Sequence edits in a minibinder against an ester cyclase

The target was an ester cyclase from Aliterella atlantica.

Target sequence: MNQKNVDALDNLIAADVVTHGDALIPTVWGREAVKNGIKALLAAFPNVQFTVERLFAEVDKVVVHVRANGTHTGAWLGAAPTNRDMVWNASAIARFVDGKLVEVWIIQDELGMMQQLGLIPTPGQQ

Starting binder sequence: MLSLEERLILIKNGLLIIMHYFNDVVDVYVDVEKDDDGDPVLKVTFKFEDGSYLVRYFDFPVN

Co-folded model of the target and the binder:
């Protein structure tokens, strides 16, 4: 993780890639925006690891469903580090043209993340 | 409609993008095998920076 070069796979990501987000992650444009998103997650969770739970490919798209594990040691969603170990799910739909990522739709379980951080209550708790 | 080989390349590239940045994966190998019932399964081998490997199996939906 600390040895990562965010430029290493530039040949697999189109310069004009579109990243569709969710309620907390806006739609952004360009390869640099993808890299900035990666950097932001690594800054908050330097030890994050993804476990692939489901995947398939159809037509021009790959779908990946993952479980993420990480320790909250950097700022995330405006919250100072809590040092909590966190587990959440995420899914992405990735569209490729000529071997390059051109479009991706990402959803993360941000409600579950905010509950684990203590920013919002867990359902059924006081 | 993509050929089997084209679908496997998509899977390889998609997994490499996700797993390289967050899990230190430097290469991904994909093959199709059959499970005990004769149904296709995807065999994925993740190669890590330290030279170690992890093998995973996933359902491979038929079209």
């Amino acid at each position: 993780m600390n040895q990562k070069n965010v430029d290493a796979l530039d040949n697999l990501i189109a310069a004009d890639v579109v990243t569709h987000g969710d309620a907390l992650i806006p739609t952004v444009w360009g390869r640099e925006a993808v890299k900035n998103g990666i950097k932001a997650l690594l800054a908050a969770f330097p030890n994050v690891q993804f476990t692939v739970e489901r995947l398939f490919a159809e037509v021009d798209k790959v779908v990946v469903h993952v479980r993420a594990n990480g320790t909250h040691t950097g700022a995330w969603l405006g919250a100072a580090p809590t040092n909590r170990d966190m587990v959440w799910n995420a899914s992405a739909i990735a569209r490729f043209v000529d071997g390059k990522l051109v479009e991706v739709w990402i959803i993360q379980d941000e409600l579950g993340m905010m509950q684990q951080l203590g920013l919002i209550p867990t359902p059924g708790q006081q | 409609m993509l050929s089997l080989e084209e679908r496997l390349i998509l899977i390889k590239n998609g997994l490499l993008i996700i797993m390289h940045y967050f899990n230190d994966v430097v290469d991904v190998y994909v093959d199709v095998e059959k499970d005990d019932d004769g149904d296709p399964v995807l065999k994925v081998t993740f190669k890590f920076e330290d030279g170690s490997y992890l093998v995973r199996y996933f359902d491979f939906p038929v079209n």

All structures and binding changes here were computational predictions, and none was checked by experiment.

Trial 1. Y21L, near the end of the binder's helix, gave a predicted loss against the starting design. Leucine still lay against target Val6, Leu9 and Ile38, but the hydrogen bonds to target Lys4 and the backbone of Val6 and Leu9 disappeared. Neighbouring contacts also loosened, so the smaller side chain probably seated this end of the helix less well.

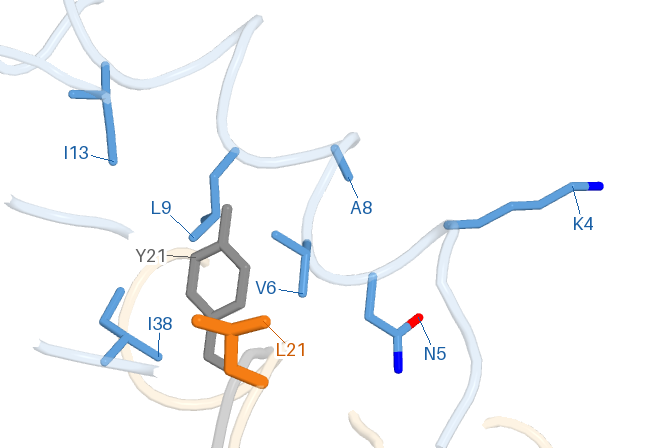
Y21L, with the old side chain gray, the new one orange, and target residues including Val6, Leu9 and Ile38 blue. Here and below, any dashes link polar atoms that lie close in one sampled model; only those that persist from model to model count as bonds in the text.

Trial 2. N13Q, in the middle of the helix, left predicted affinity about the same. The longer amide kept its contact with target Phe96 and also reached Gly99, to no evident benefit.

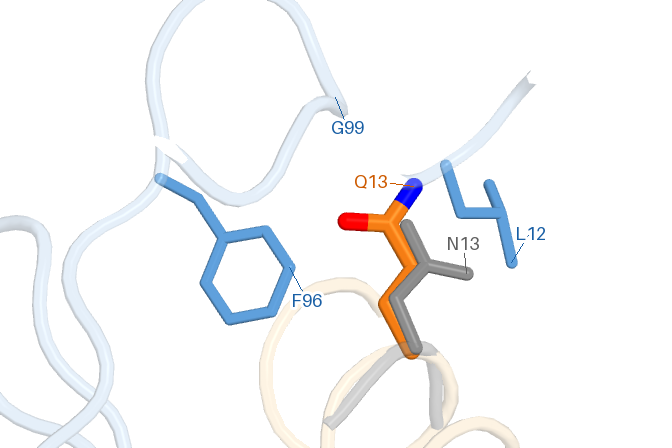
N13Q beside target Leu12, Phe96 and Gly99.

Trial 3. F22M, in the loop just after the helix, ranked level with the running best. Methionine retained target Ile38, Leu41 and Phe50 while giving up Leu42 and Val48, suggesting that the aromatic ring was dispensable here.

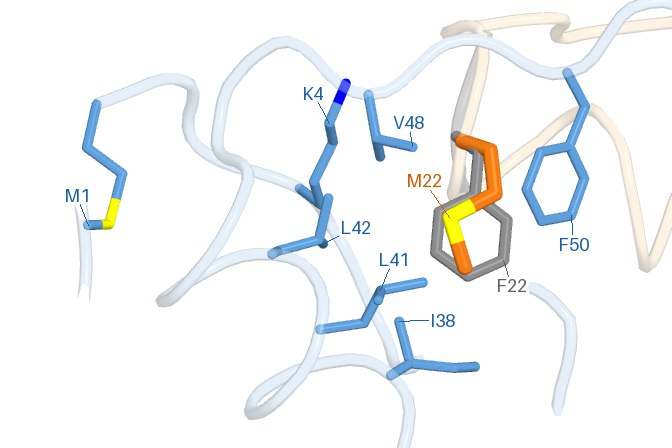
F22M with target Ile38, Leu41, Leu42, Val48 and Phe50.

Trial 4. F22K was expected to reduce affinity. Lysine touched target Leu41, Val48 and Phe50 but lost Ile38 and Leu42. Since methionine had shed contacts harmlessly, the likelier cost was placing a charge against this nonpolar patch.

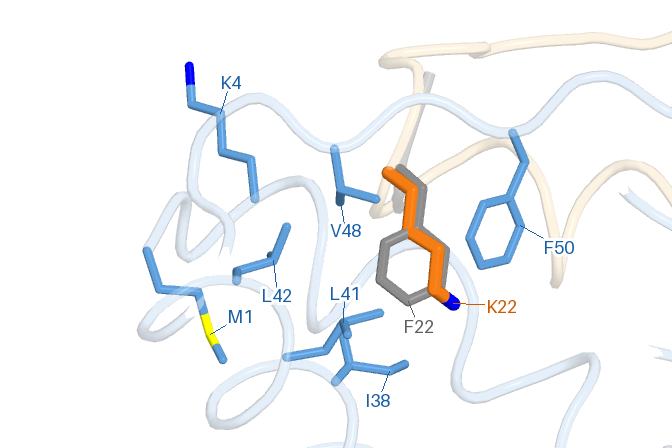
F22K with target Ile38, Leu41, Leu42, Val48 and Phe50.

Trial 5. M19V, in the helix, ranked worse. Methionine had only grazed target Phe50 and Val52, and valine grazed Val52 alone. Farther away, binder Arg7 lost its hydrogen bond to the backbone of target Ala57. These contacts explained little, though beta-branched valine may have suited the helix poorly.

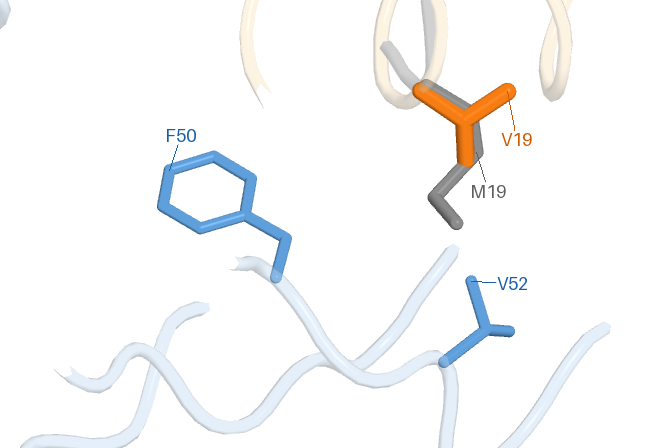
M19V near target Phe50 and Val52.

Trial 6. E49S made no appreciable difference to predicted binding. This loop glutamate had no stable partner on the target, and serine merely brushed target Lys4.

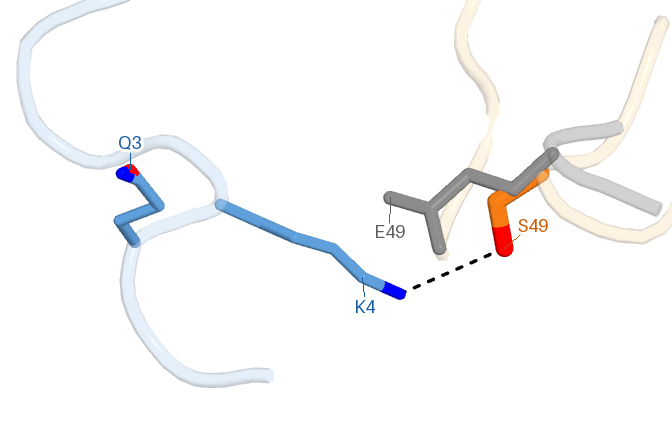
E49S near target Gln3 and Lys4.

Trial 7. L42Y, on the binder's second strand, ranked about the same. Leucine had rested against target Leu55, whereas tyrosine found no lasting contact, so that interaction seemed to contribute little. The starting design remained the running best.

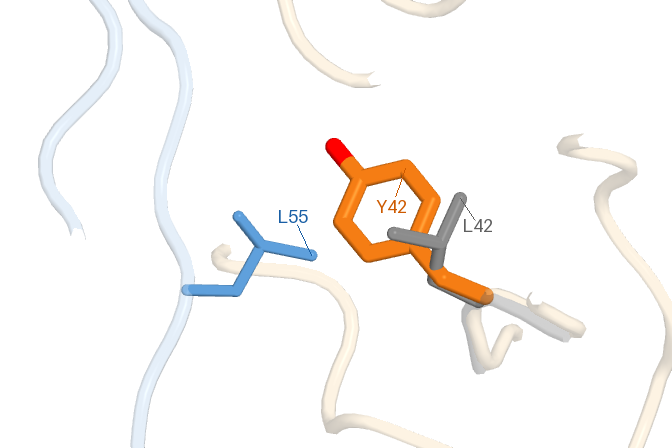
L42Y with target Leu55.

Trial 8. L10N, in the helix, produced a predicted gain and became the running best. Leucine had touched target Asp60 and Phe96, and asparagine kept only Phe96. Binder Asn13 moved from target Phe96 to Leu12 and hydrogen-bonded to the Gly99 backbone, while binder Leu2 reached target Asp60. In exchange, binder Arg7 lost its bond to target Ala57, and binder Ile17 left target Phe96. A polar side chain may have suited the edge of the acidic loop, or the benefit may have come from the neighbours resettling.

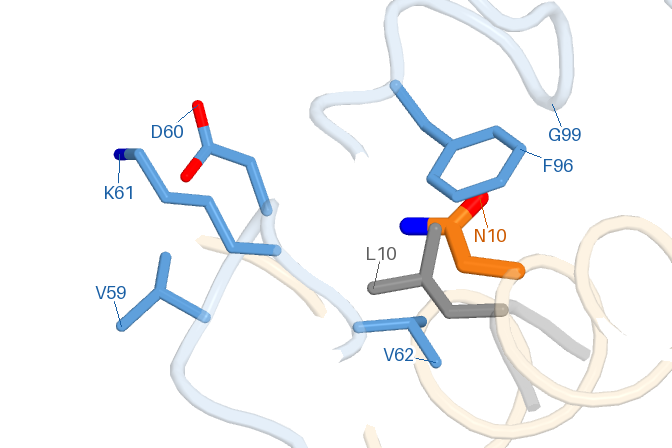
L10N among target Val59, Asp60, Phe96 and Gly99.

Trial 9. N23E, added to the L10N design, caused a large predicted loss. Glutamate at this loop position kept the contact with target Gln49 and the hydrogen bond to the Phe50 backbone, but no longer packed against Phe50. That small change hardly accounted for the drop. Partly burying a negative charge against the target's strand was a possible cause.

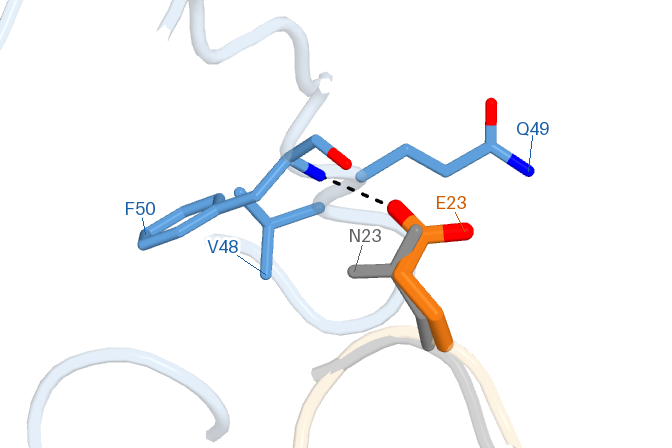
N23E beside target Val48, Gln49 and Phe50.

Trial 10. With Y21F, predicted affinity was essentially unchanged. The ring stayed on target Val6, Leu9 and Ile38, traded Met1 for Asn5, and lost the hydrogen bond to the Val6 backbone. Taken with Y21L, this suggested that aromatic bulk mattered more than the hydroxyl.

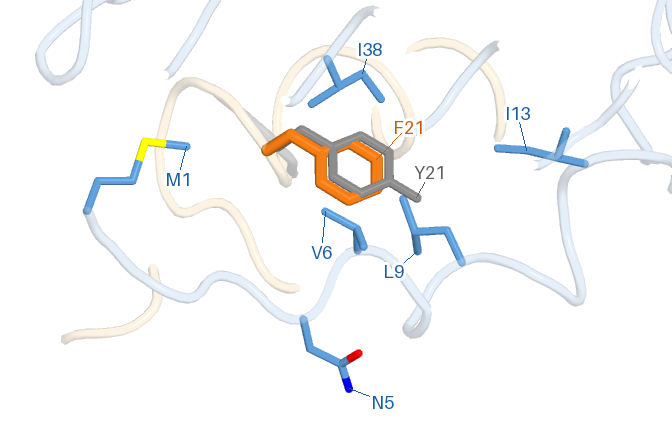
Y21F with target Met1, Asn5, Val6, Leu9 and Ile38.

Trial 11. G14R, in the helix, ranked alongside the running best. Glycine had scarcely reached target Phe96, while arginine lay across Val62, Ala94 and Phe96. The added packing may have been offset by a charge on nonpolar surface, or by binder Leu15 losing target Leu55.

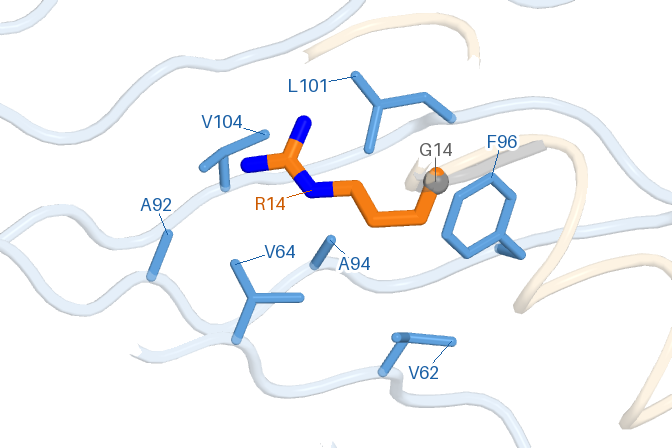
G14R with target Val62, Ala94 and Phe96.

Trial 12. F22N was expected to enhance affinity, and it joined L10N in the running best. Phenylalanine had covered target Ile38, Leu41, Leu42, Val48 and Phe50. Asparagine instead lay against target Gln49, hydrogen-bonded to the Phe50 backbone, and used its own backbone to bond with Lys4. Binder Met19 gained a backbone bond to target Lys4 and contact with Phe50, although binder Leu15, Leu16 and His20 each lost an interaction. The nonpolar patch stayed covered, because binder Tyr21 now occupied it, with binder His20 on target Val6 and Leu9. The gain plausibly came from this rearrangement, which added hydrogen bonds while keeping a ring on the patch.

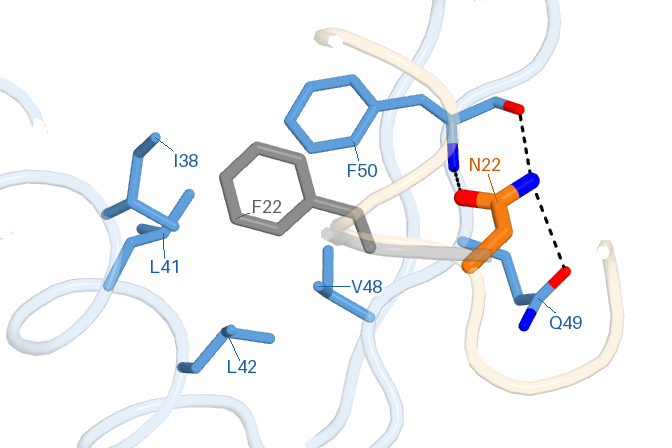
F22N with target Ile38, Leu41, Leu42, Val48, Gln49 and Phe50.

Trial 13. H20L, late in the helix, was expected to make a weaker binder. Leucine kept target Val6 and Leu9 and added Ile38, but lost Lys4 and Asn5. The backbone bonds from binder Met19 and Asn22 to target Lys4 also vanished, so histidine probably helped hold that polar network together.

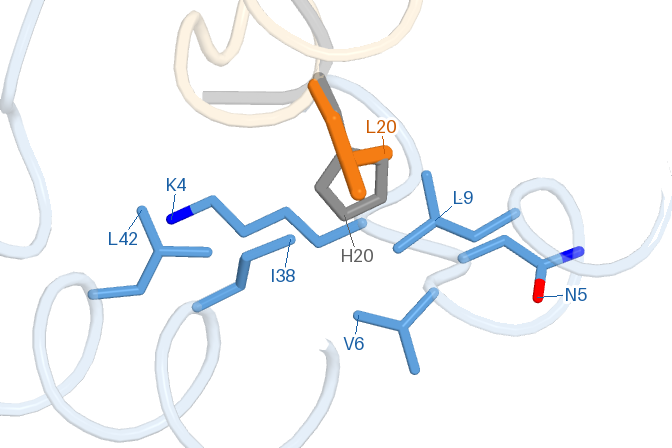
H20L among target Lys4, Asn5, Val6, Leu9 and Ile38.

Trial 14. N23S brought neither a predicted gain nor a loss. In the rearranged loop, binder Asn23 only skimmed target Met1, Asn2, Lys4 and Gln49, so there was apparently little to lose. Serine settled against target Asn2.

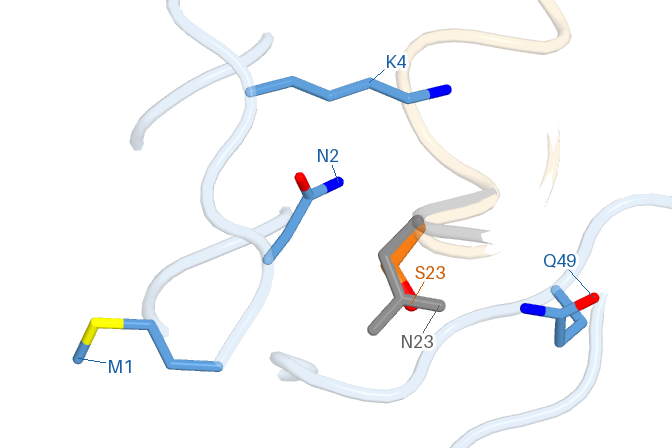
N23S near target Met1, Asn2, Lys4 and Gln49.

Trial 15. After I11A, in the helix, predicted affinity held steady. Alanine gave up most of isoleucine's packing against target Leu55 and Ala57, and binder Leu42 also left target Leu55. Possibly in compensation, binder Arg7 bonded to the target's Ala57 backbone and formed a salt bridge with Glu58, while binder Leu15 regained target Val52.

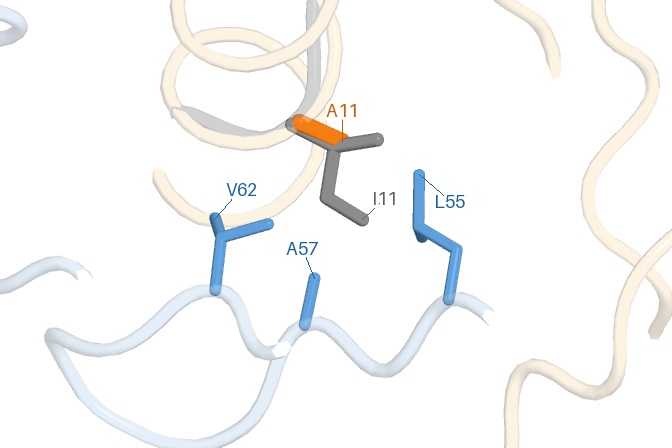
I11A with target Leu55, Ala57 and Val62.

Trial 16. F46Y, on the second strand, ranked much like the running best and was not kept. Phenylalanine had made no consistent target contact, and tyrosine only just reached target Val52. New interactions of binder Asn23 with target Gln49, and binder Phe58 with target Arg54, brought no clear advantage.

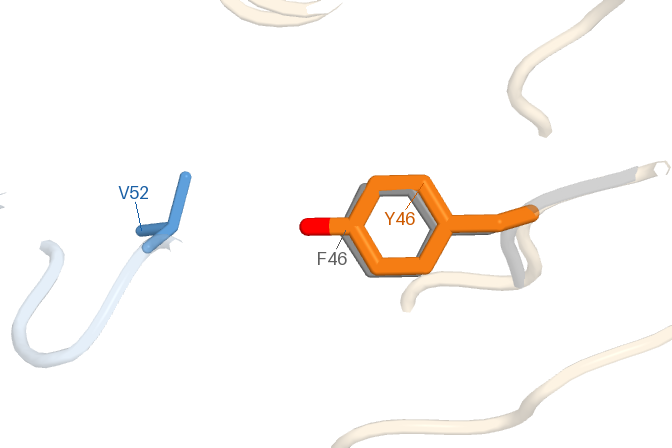
F46Y near target Val52.

The best design overall was L10N/F22N, which ranked far better than the start and had a confidently predicted interface.

Final binder sequence: MLSLEERLINIKNGLLIIMHYNNDVVDVYVDVEKDDDGDPVLKVTFKFEDGSYLVRYFDFPVN

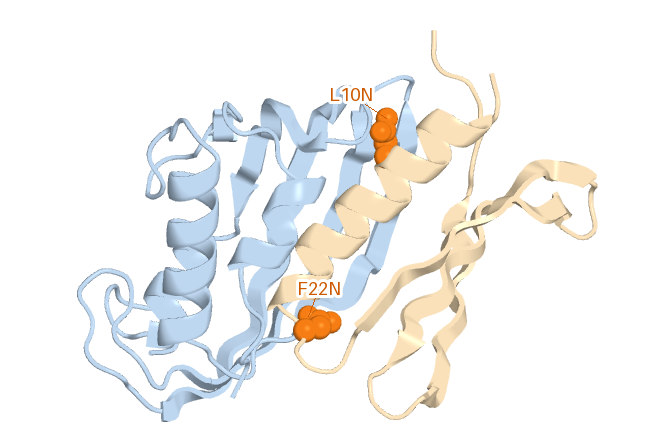
The final complex, with the target pale blue, the binder pale orange, and the L10N/F22N side chains as orange spheres.

For this target, the predictions favored a helix laying nonpolar side chains along a broad hydrophobic surface. Binder Leu16 and Ile17 met target Leu12, binder Ile18 met target Phe50 and Val64, and binder Tyr21 covered the patch around target Ile38 and Leu41. Before the loop rearranged, either aromatic ring served at binder position 21, and methionine did better than valine at 19.

Around that core, the predictions favored neutral polar residues: binder Asn10 beside target Phe96, binder Asn22 bonding to the target's Phe50 backbone, and binder His20 beside the backbone bonds to target Lys4. They argued against leucine at binder positions 20 and 21, lysine at 22 and especially glutamate at 23, each in the design where it was tried. Binder positions 11, 13, 14, 42, 46 and 49 tolerated their edits, and extra contacts alone did not reliably raise predicted affinity.